A helical minibinder against a DUF1971 domain-containing protein

This site asks a binder to cover exposed aromatic rings and prolines while accommodating the lysines and arginine scattered among them. Nonpolar surface gains from burial, whereas a charged group needs either water or a partner. The surface, much of it loop, belongs to a DUF1971 domain-containing protein from Pseudomonadota, and the binder is a 94-residue miniprotein that meets it with two helices. All structures and changes in binding described here come from computation, not measurement.

Target sequence: MLKSLPADVRPYRRTPEFTESKIPKGLLKEHTTKPGVWGVIHVTQGLLEYRILATVPERHLLTPDKPGIVEPTVPHEVAPIGPVRFYVEFHAVSPEAGDPHP

Starting binder: PPTPPELELDARLARELRAMVDRMLDEMMRYMMRMMERFERILRRLREAGADPRLVKAVDDEEYEFTKGMFSMMEDMMIDMEEVERLVAERRRQ

The two are predicted to dock like this:
């Protein structure tokens, strides 16, 4: 799993907070994002298993101190480990990557 | 001196479009969550009625495909809006 996002992506939107009892089924089984769509899985409470379903599978335990990086087109899924609260923040390539002027 | 009027109008319209797209994405997310609840109620009723496990699986698979499709559509809208913003930024740089 990548440790950080590419420098040329910017946050675009986040989901509502999900819990172990309110997770879209599309995230519990193989899920992919479209080309250019990155995600960051932020755990606010509890533990979330993050599985990357590549040729060499990866399993990561996400915590409030360890977010998950979602690469475009890479199949993945999540599984709660007990009570959890998390959300996904979407990032997209920003062709206007210039800094806002302070 | 102020930016040319056409460029200011482009930027203003892009911001208005982004606000509309954001509202649409919010409604799509809420709609998806409500429909998931309906799917789960149907699945519970089928299980309680002792329905054929193949039918239960088919309905469960439909819920999966529905949420997957909803995320795909929301992603398409985000990508399209990002393209609009890219084009506006390109014109401003001249």
């Amino acid at each position: 799993m990548l440790k950080s996002l590419p420098a040329d992506v910017r946050p675009y939107r986040r989901t509502p907070e999900f819990t172990e009892s309110k997770i879209p089924k599309g995230l519990l089984k193989e899920h992919t994002t479209k080309p250019g769509v990155w995600g960051v899985i932020h755990v606010t409470q509890g533990l979330l298993e993050y599985r990357i379903l590549a040729t060499v599978p990866e399993r990561h335990l996400l915590t409030p101190d360890k977010p998950g990086i979602v690469e475009p087109t890479v199949p993945h899924e999540v599984a709660p480990i007990g009570p959890v609260r998390f959300y996904v923040e979407f990032h997209a390539v920003s062709p206007e990557a210039g800094d806002p002027h302070p | 001196p102020p930016t040319p009027p056409e460029l200011e109008l482009d930027a203003r319209l892009a911001r208005e479009l982004r606000a509309m797209v954001d509202r649409m994405l919010d409604e799509m997310m809420r709609y998806m969550m409500r429909m998931m609840e309906r799917f789960e109620r149907i699945l519970r009723r089928l299980r309680e009625a002792g329905a054929d496990p193949r039918l239960v699986k088919a309905v469960d698979d439909e819920e999966y495909e529905f949420t997957k499709g909803m995320f795909s559509m929301m992603e398409d809208m985000m990508i399209d809006m990002e393209e609009v913003e890219r084009l506006v930024a390109e014109r401003r740089r001249q």

In the starting model, binder methionines on helix 1 cover the target's Pro16, Phe18 and Pro24, while Phe71 on helix 2 sits against target Pro24, Leu27, His31 and Phe90. Acidic binder residues pair with target Arg13, Lys25 and Lys34. Each mutant is made from the running best, initially this design, and compared with it.

The first mutant changes methionine 81 to histidine, at a helix 2 position with no lasting target contact. Predicted binding is unchanged. His81 finds no steady partner either, which probably explains the result, and methionine stays.

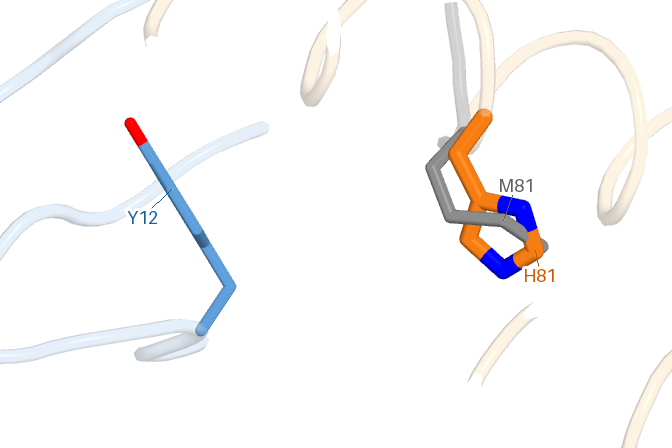
Methionine 81 to histidine, with the old side chain in gray, the new one in orange and target Tyr12 in blue. Throughout, dashed lines are the polar contacts of just the one model drawn; some don't hold up in repeat predictions, and the text doesn't count them.

Also on helix 2, aspartate 76 to histidine replaces a residue that lies against target Lys34 and forms a salt bridge with it. The edit is predicted to be damaging. His76 only grazes the lysine and the bridge is gone, though this mutant cannot separate the cost of losing aspartate from that of introducing histidine.

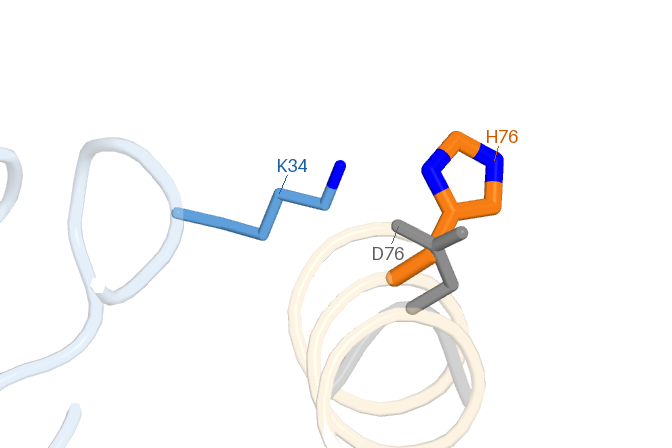
Aspartate 76 to histidine, beside target Lys34.

Tyrosine 64 to tryptophan enlarges a helix 2 ring that rests on target Lys25, Gly26 and Lys29. This is predicted to be tolerated. Trp64 keeps those contacts and adds a hydrogen bond to the Lys29 backbone, but contacts elsewhere are both gained and lost, perhaps cancelling out. Tyrosine stays.

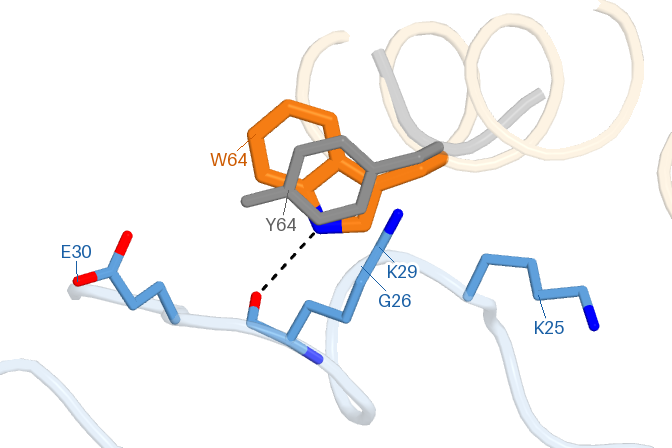
Tyrosine 64 to tryptophan, with target Lys25, Gly26, Lys29 and Glu30.

Tyrosine 64 to histidine puts a smaller ring on the same patch. Predicted binding is about the same, and the edit is set aside. His64 touches the same residues and hydrogen bonds to the backbone of target Lys25, suggesting that rings of several sizes can serve here.

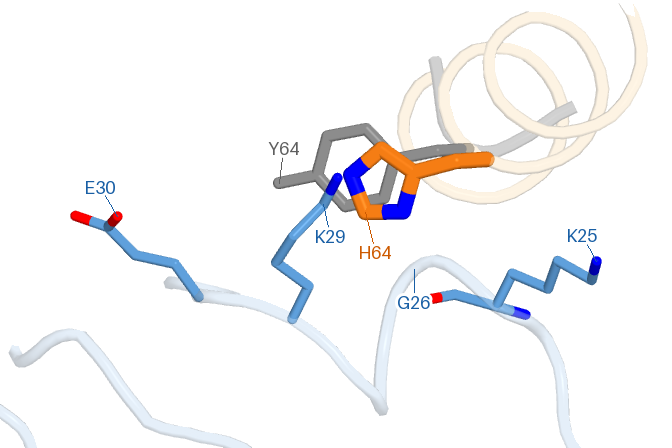
Tyrosine 64 to histidine, with target Lys25, Gly26, Lys29 and Glu30.

On helix 1, methionine 33 to phenylalanine alters a contact with target Phe18. The mutant underperforms in silico. Phe33 reaches target Pro16 as well as Phe18, and binder Asp61 gains a salt bridge to target Lys29, but binder Arg18 leaves target Tyr12 and binder Glu63 loses its bridge to target Lys25. Those distant shifts also accompany Trp64 without penalty, so the likelier cause is a rigid ring fitting less comfortably than flexible methionine.

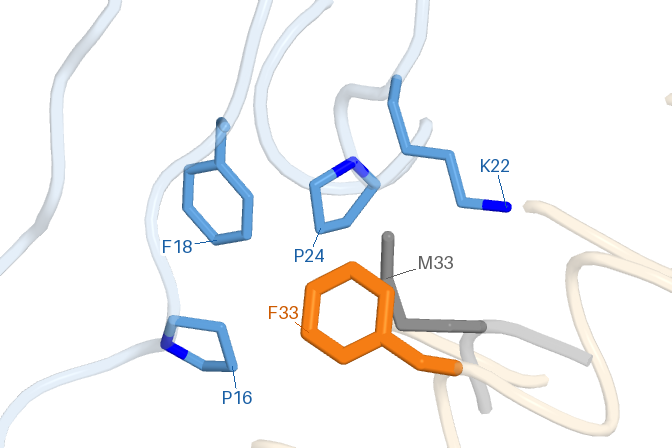
Methionine 33 to phenylalanine, among target Pro16, Phe18, Lys22 and Pro24.

Isoleucine 79 to leucine reshapes a helix 2 side chain that leans on target Lys34 and Val37. The edit is predicted to improve binding and enters the running best. Leu79 has the same partners, so the contacts alone do not explain the gain. Leucine, which lacks a branch next to the backbone, generally suits a helix better and may fit more snugly.

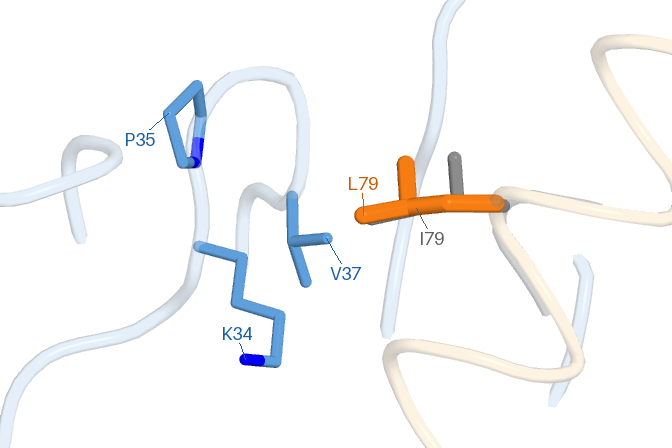
Isoleucine 79 to leucine, with target Lys34, Pro35 and Val37.

One turn along, glutamate 82 to leucine replaces an acid that touches target Ala92. This mutant outperforms the running best in silico and takes its place. Leu82 lies against target Tyr12, and an aromatic face is plausibly a better neighbor for a hydrocarbon than for a carboxylate, which is costly to strip of water.

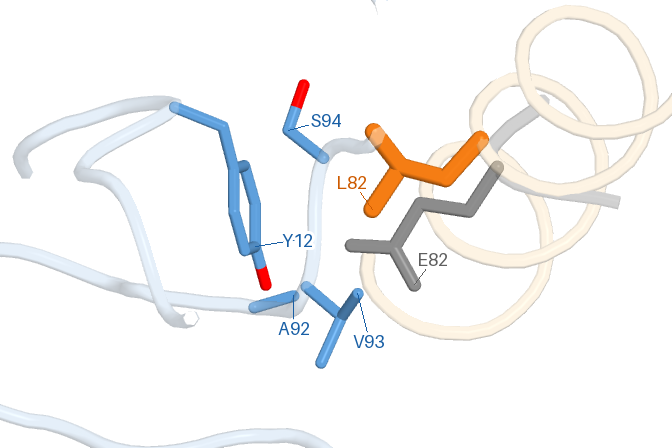
Glutamate 82 to leucine, with target Tyr12, Ala92, Val93 and Ser94.

With both leucines in place, aspartate 76 to tryptophan removes the salt bridge to target Lys34. The edit is predicted to be harmless, but is not kept. Trp76 makes no persistent contact, while binder Tyr64 gains a hydrogen bond to the target's Lys29 backbone and binder Glu85 meets target Pro95. The bridge appears dispensable, at least in this background.

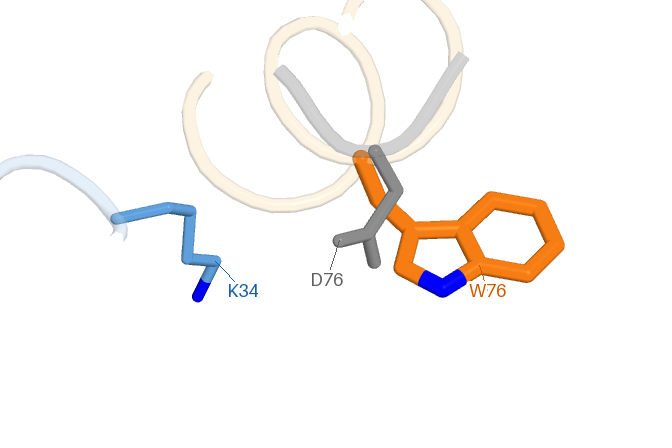
Aspartate 76 to tryptophan, beside target Lys34.

Threonine 3 to leucine falls in the binder's N-terminal loop, at a residue with no regular target partner. Predicted binding is unchanged. Leu3 likewise fails to engage the target, the probable reason, and threonine stays.

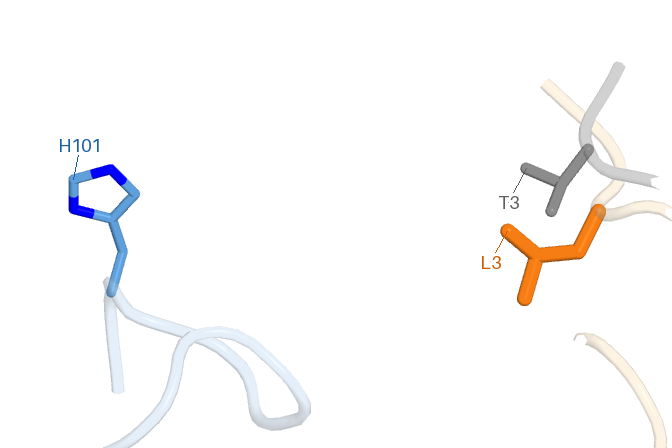
Threonine 3 to leucine, with target His101.

Tyrosine 64 to histidine is now made in the two-leucine background, where tyrosine still covers target Lys25, Gly26 and Lys29. It is predicted to be tolerated and is not carried forward. His64 touches only Lys25, hydrogen bonding to its backbone, which may offset the smaller footprint.

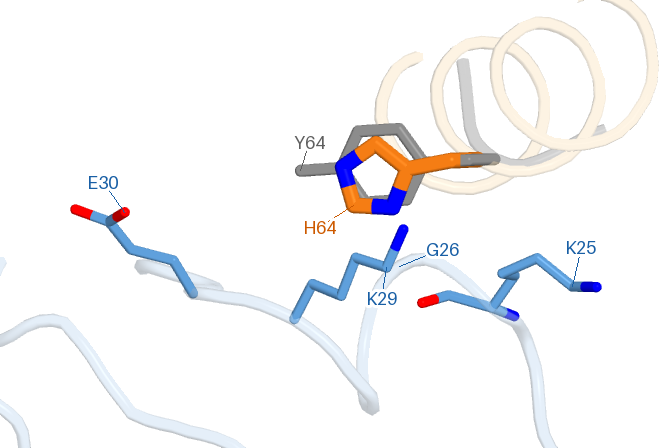
Tyrosine 64 to histidine, near target Lys25, Gly26, Lys29 and Glu30.

Late in helix 2, alanine 89 to asparagine lengthens a side chain that has no steady hold on the target. Predicted binding stays level, so alanine remains. Asn89 reaches target Glu96, but such a peripheral polar contact probably offers little over contact with water.

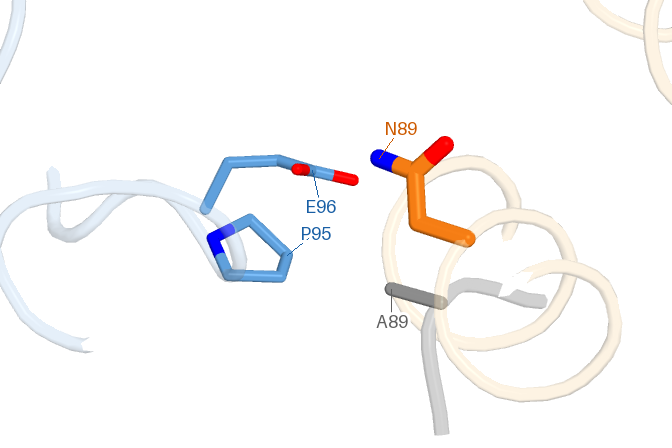
Alanine 89 to asparagine, with target Pro95 and Glu96.

Aspartate 76 to glutamate extends the acid paired with target Lys34 by one carbon. The edit is predicted to be harmless, and the running best stands. Glu76 rests against the lysine without a salt bridge, again suggesting that the pairing contributes little.

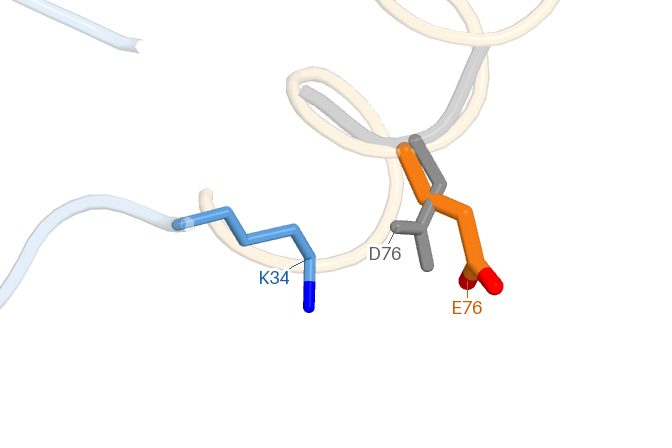
Aspartate 76 to glutamate, beside target Lys34.

Methionine 81 to histidine returns in the two-leucine background, with the methionine still lacking a stable contact. Here it is predicted to be helpful and joins the running best. His81 lies against target Tyr12 and hydrogen bonds to it, while binder Phe71 and Glu85 pick up contacts with target Phe90 and Pro95, respectively. Since the same edit is neutral in the starting design, the leucines presumably enable this interaction. Neighboring Leu82 is the natural candidate, although no mutant isolates its part.

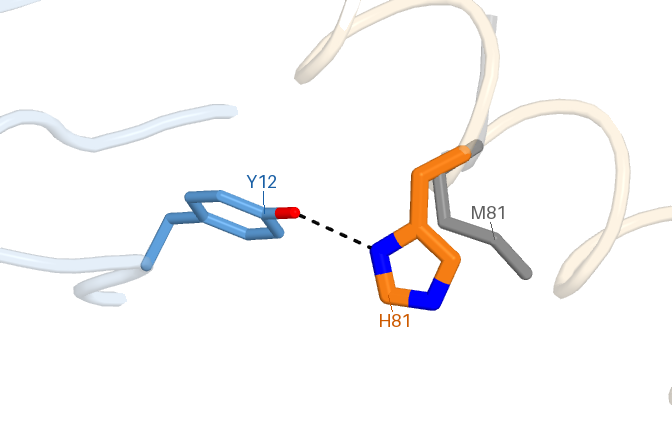
Methionine 81 to histidine, beside target Tyr12.

Glutamate 40 to arginine reverses a helix 1 charge that pairs with target Lys25. Predicted binding is essentially unchanged, and glutamate stays. Arg40 hydrogen bonds to the backbone of target Ser21, and binder Asp60 gains a salt bridge to target Lys29, which together may make up for the lost pair.

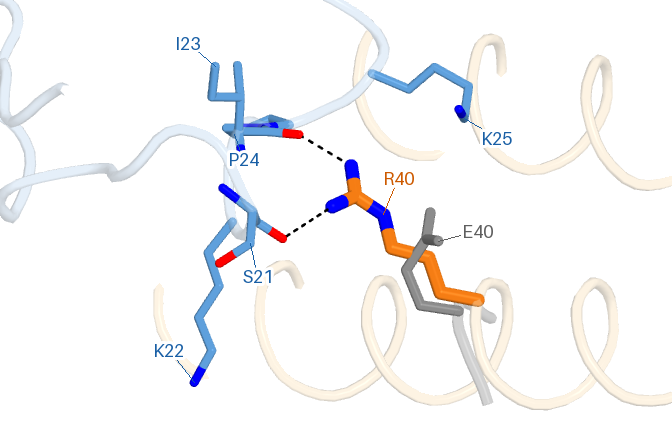
Glutamate 40 to arginine, with target Ser21, Lys22, Ile23, Pro24 and Lys25.

Aspartate 76 to alanine trims the partner of target Lys34 to a methyl group. This is predicted to be tolerated, though it is not adopted. Ala76 still touches the lysine, and a distant bridge from binder Arg92 to target Glu96 lapses. Three replacements now give up the Lys34 bridge without cost, so the histidine penalty probably reflects that residue or its earlier background.

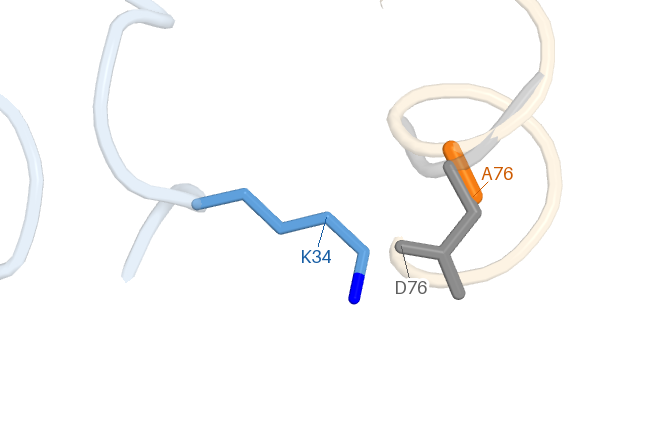
Aspartate 76 to alanine, beside target Lys34.

Arginine 18 to leucine replaces a helix 1 residue that lies along target Tyr12 and hydrogen bonds to its backbone. The edit is predicted to impair binding. Leu18 loses hold of the target, binder Phe71 parts from target Phe90, and binder Arg92 loses its bridge to target Glu96. Arginine's reach and hydrogen-bonding tip probably both matter, and leucine offers neither.

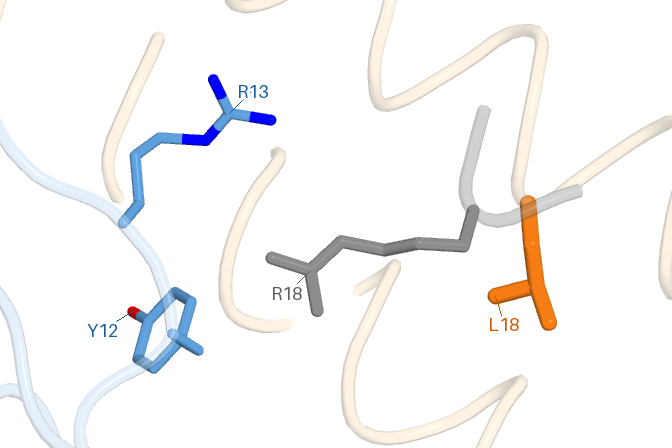
Arginine 18 to leucine, with target Tyr12 and Arg13.

Aspartate 60 to glutamine neutralizes a helix 2 residue that touches target Lys25 and forms a salt bridge with it. Predicted binding is about the same, and aspartate stays. Gln60 has no lasting contact, so this bridge too seems expendable, perhaps because binder Glu40 can still pair with the lysine.

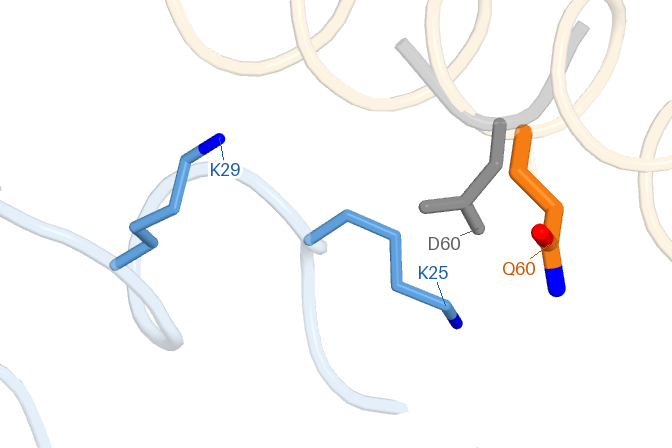
Aspartate 60 to glutamine, with target Lys25 and Lys29.

The best design overall carries isoleucine 79 to leucine, glutamate 82 to leucine and methionine 81 to histidine. Its predicted binding is far better than that of the start, and its interface is modelled with confidence.

Final binder: PPTPPELELDARLARELRAMVDRMLDEMMRYMMRMMERFERILRRLREAGADPRLVKAVDDEEYEFTKGMFSMMEDMMLDHLEVERLVAERRRQ

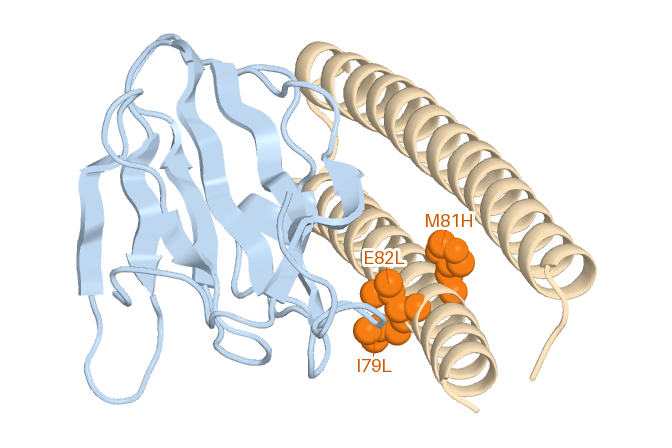
The final complex, with the target in pale blue, the binder in pale orange and the side chains that differ from the start as orange spheres.

The predictions favor a binder that surrounds target Tyr12, with arginine at 18 reaching its backbone, leucine at 82 against it and, once both leucines are present, histidine at 81 supplying a hydrogen bond. At binder position 79 they prefer leucine to isoleucine against target Lys34 and Val37. The rest of the modelled interface rests on the binder's helix 1 methionines and on Asp26, Thr67, Phe71, Glu75 and Met78, although among these only Met33 is tested. Position 64 accepts each aromatic ring tried, and the salt bridges from binder positions 40, 60 and 76 can be given up singly in the later designs. The edits to avoid are phenylalanine at 33, leucine at 18 and, at least in the starting background, histidine at 76.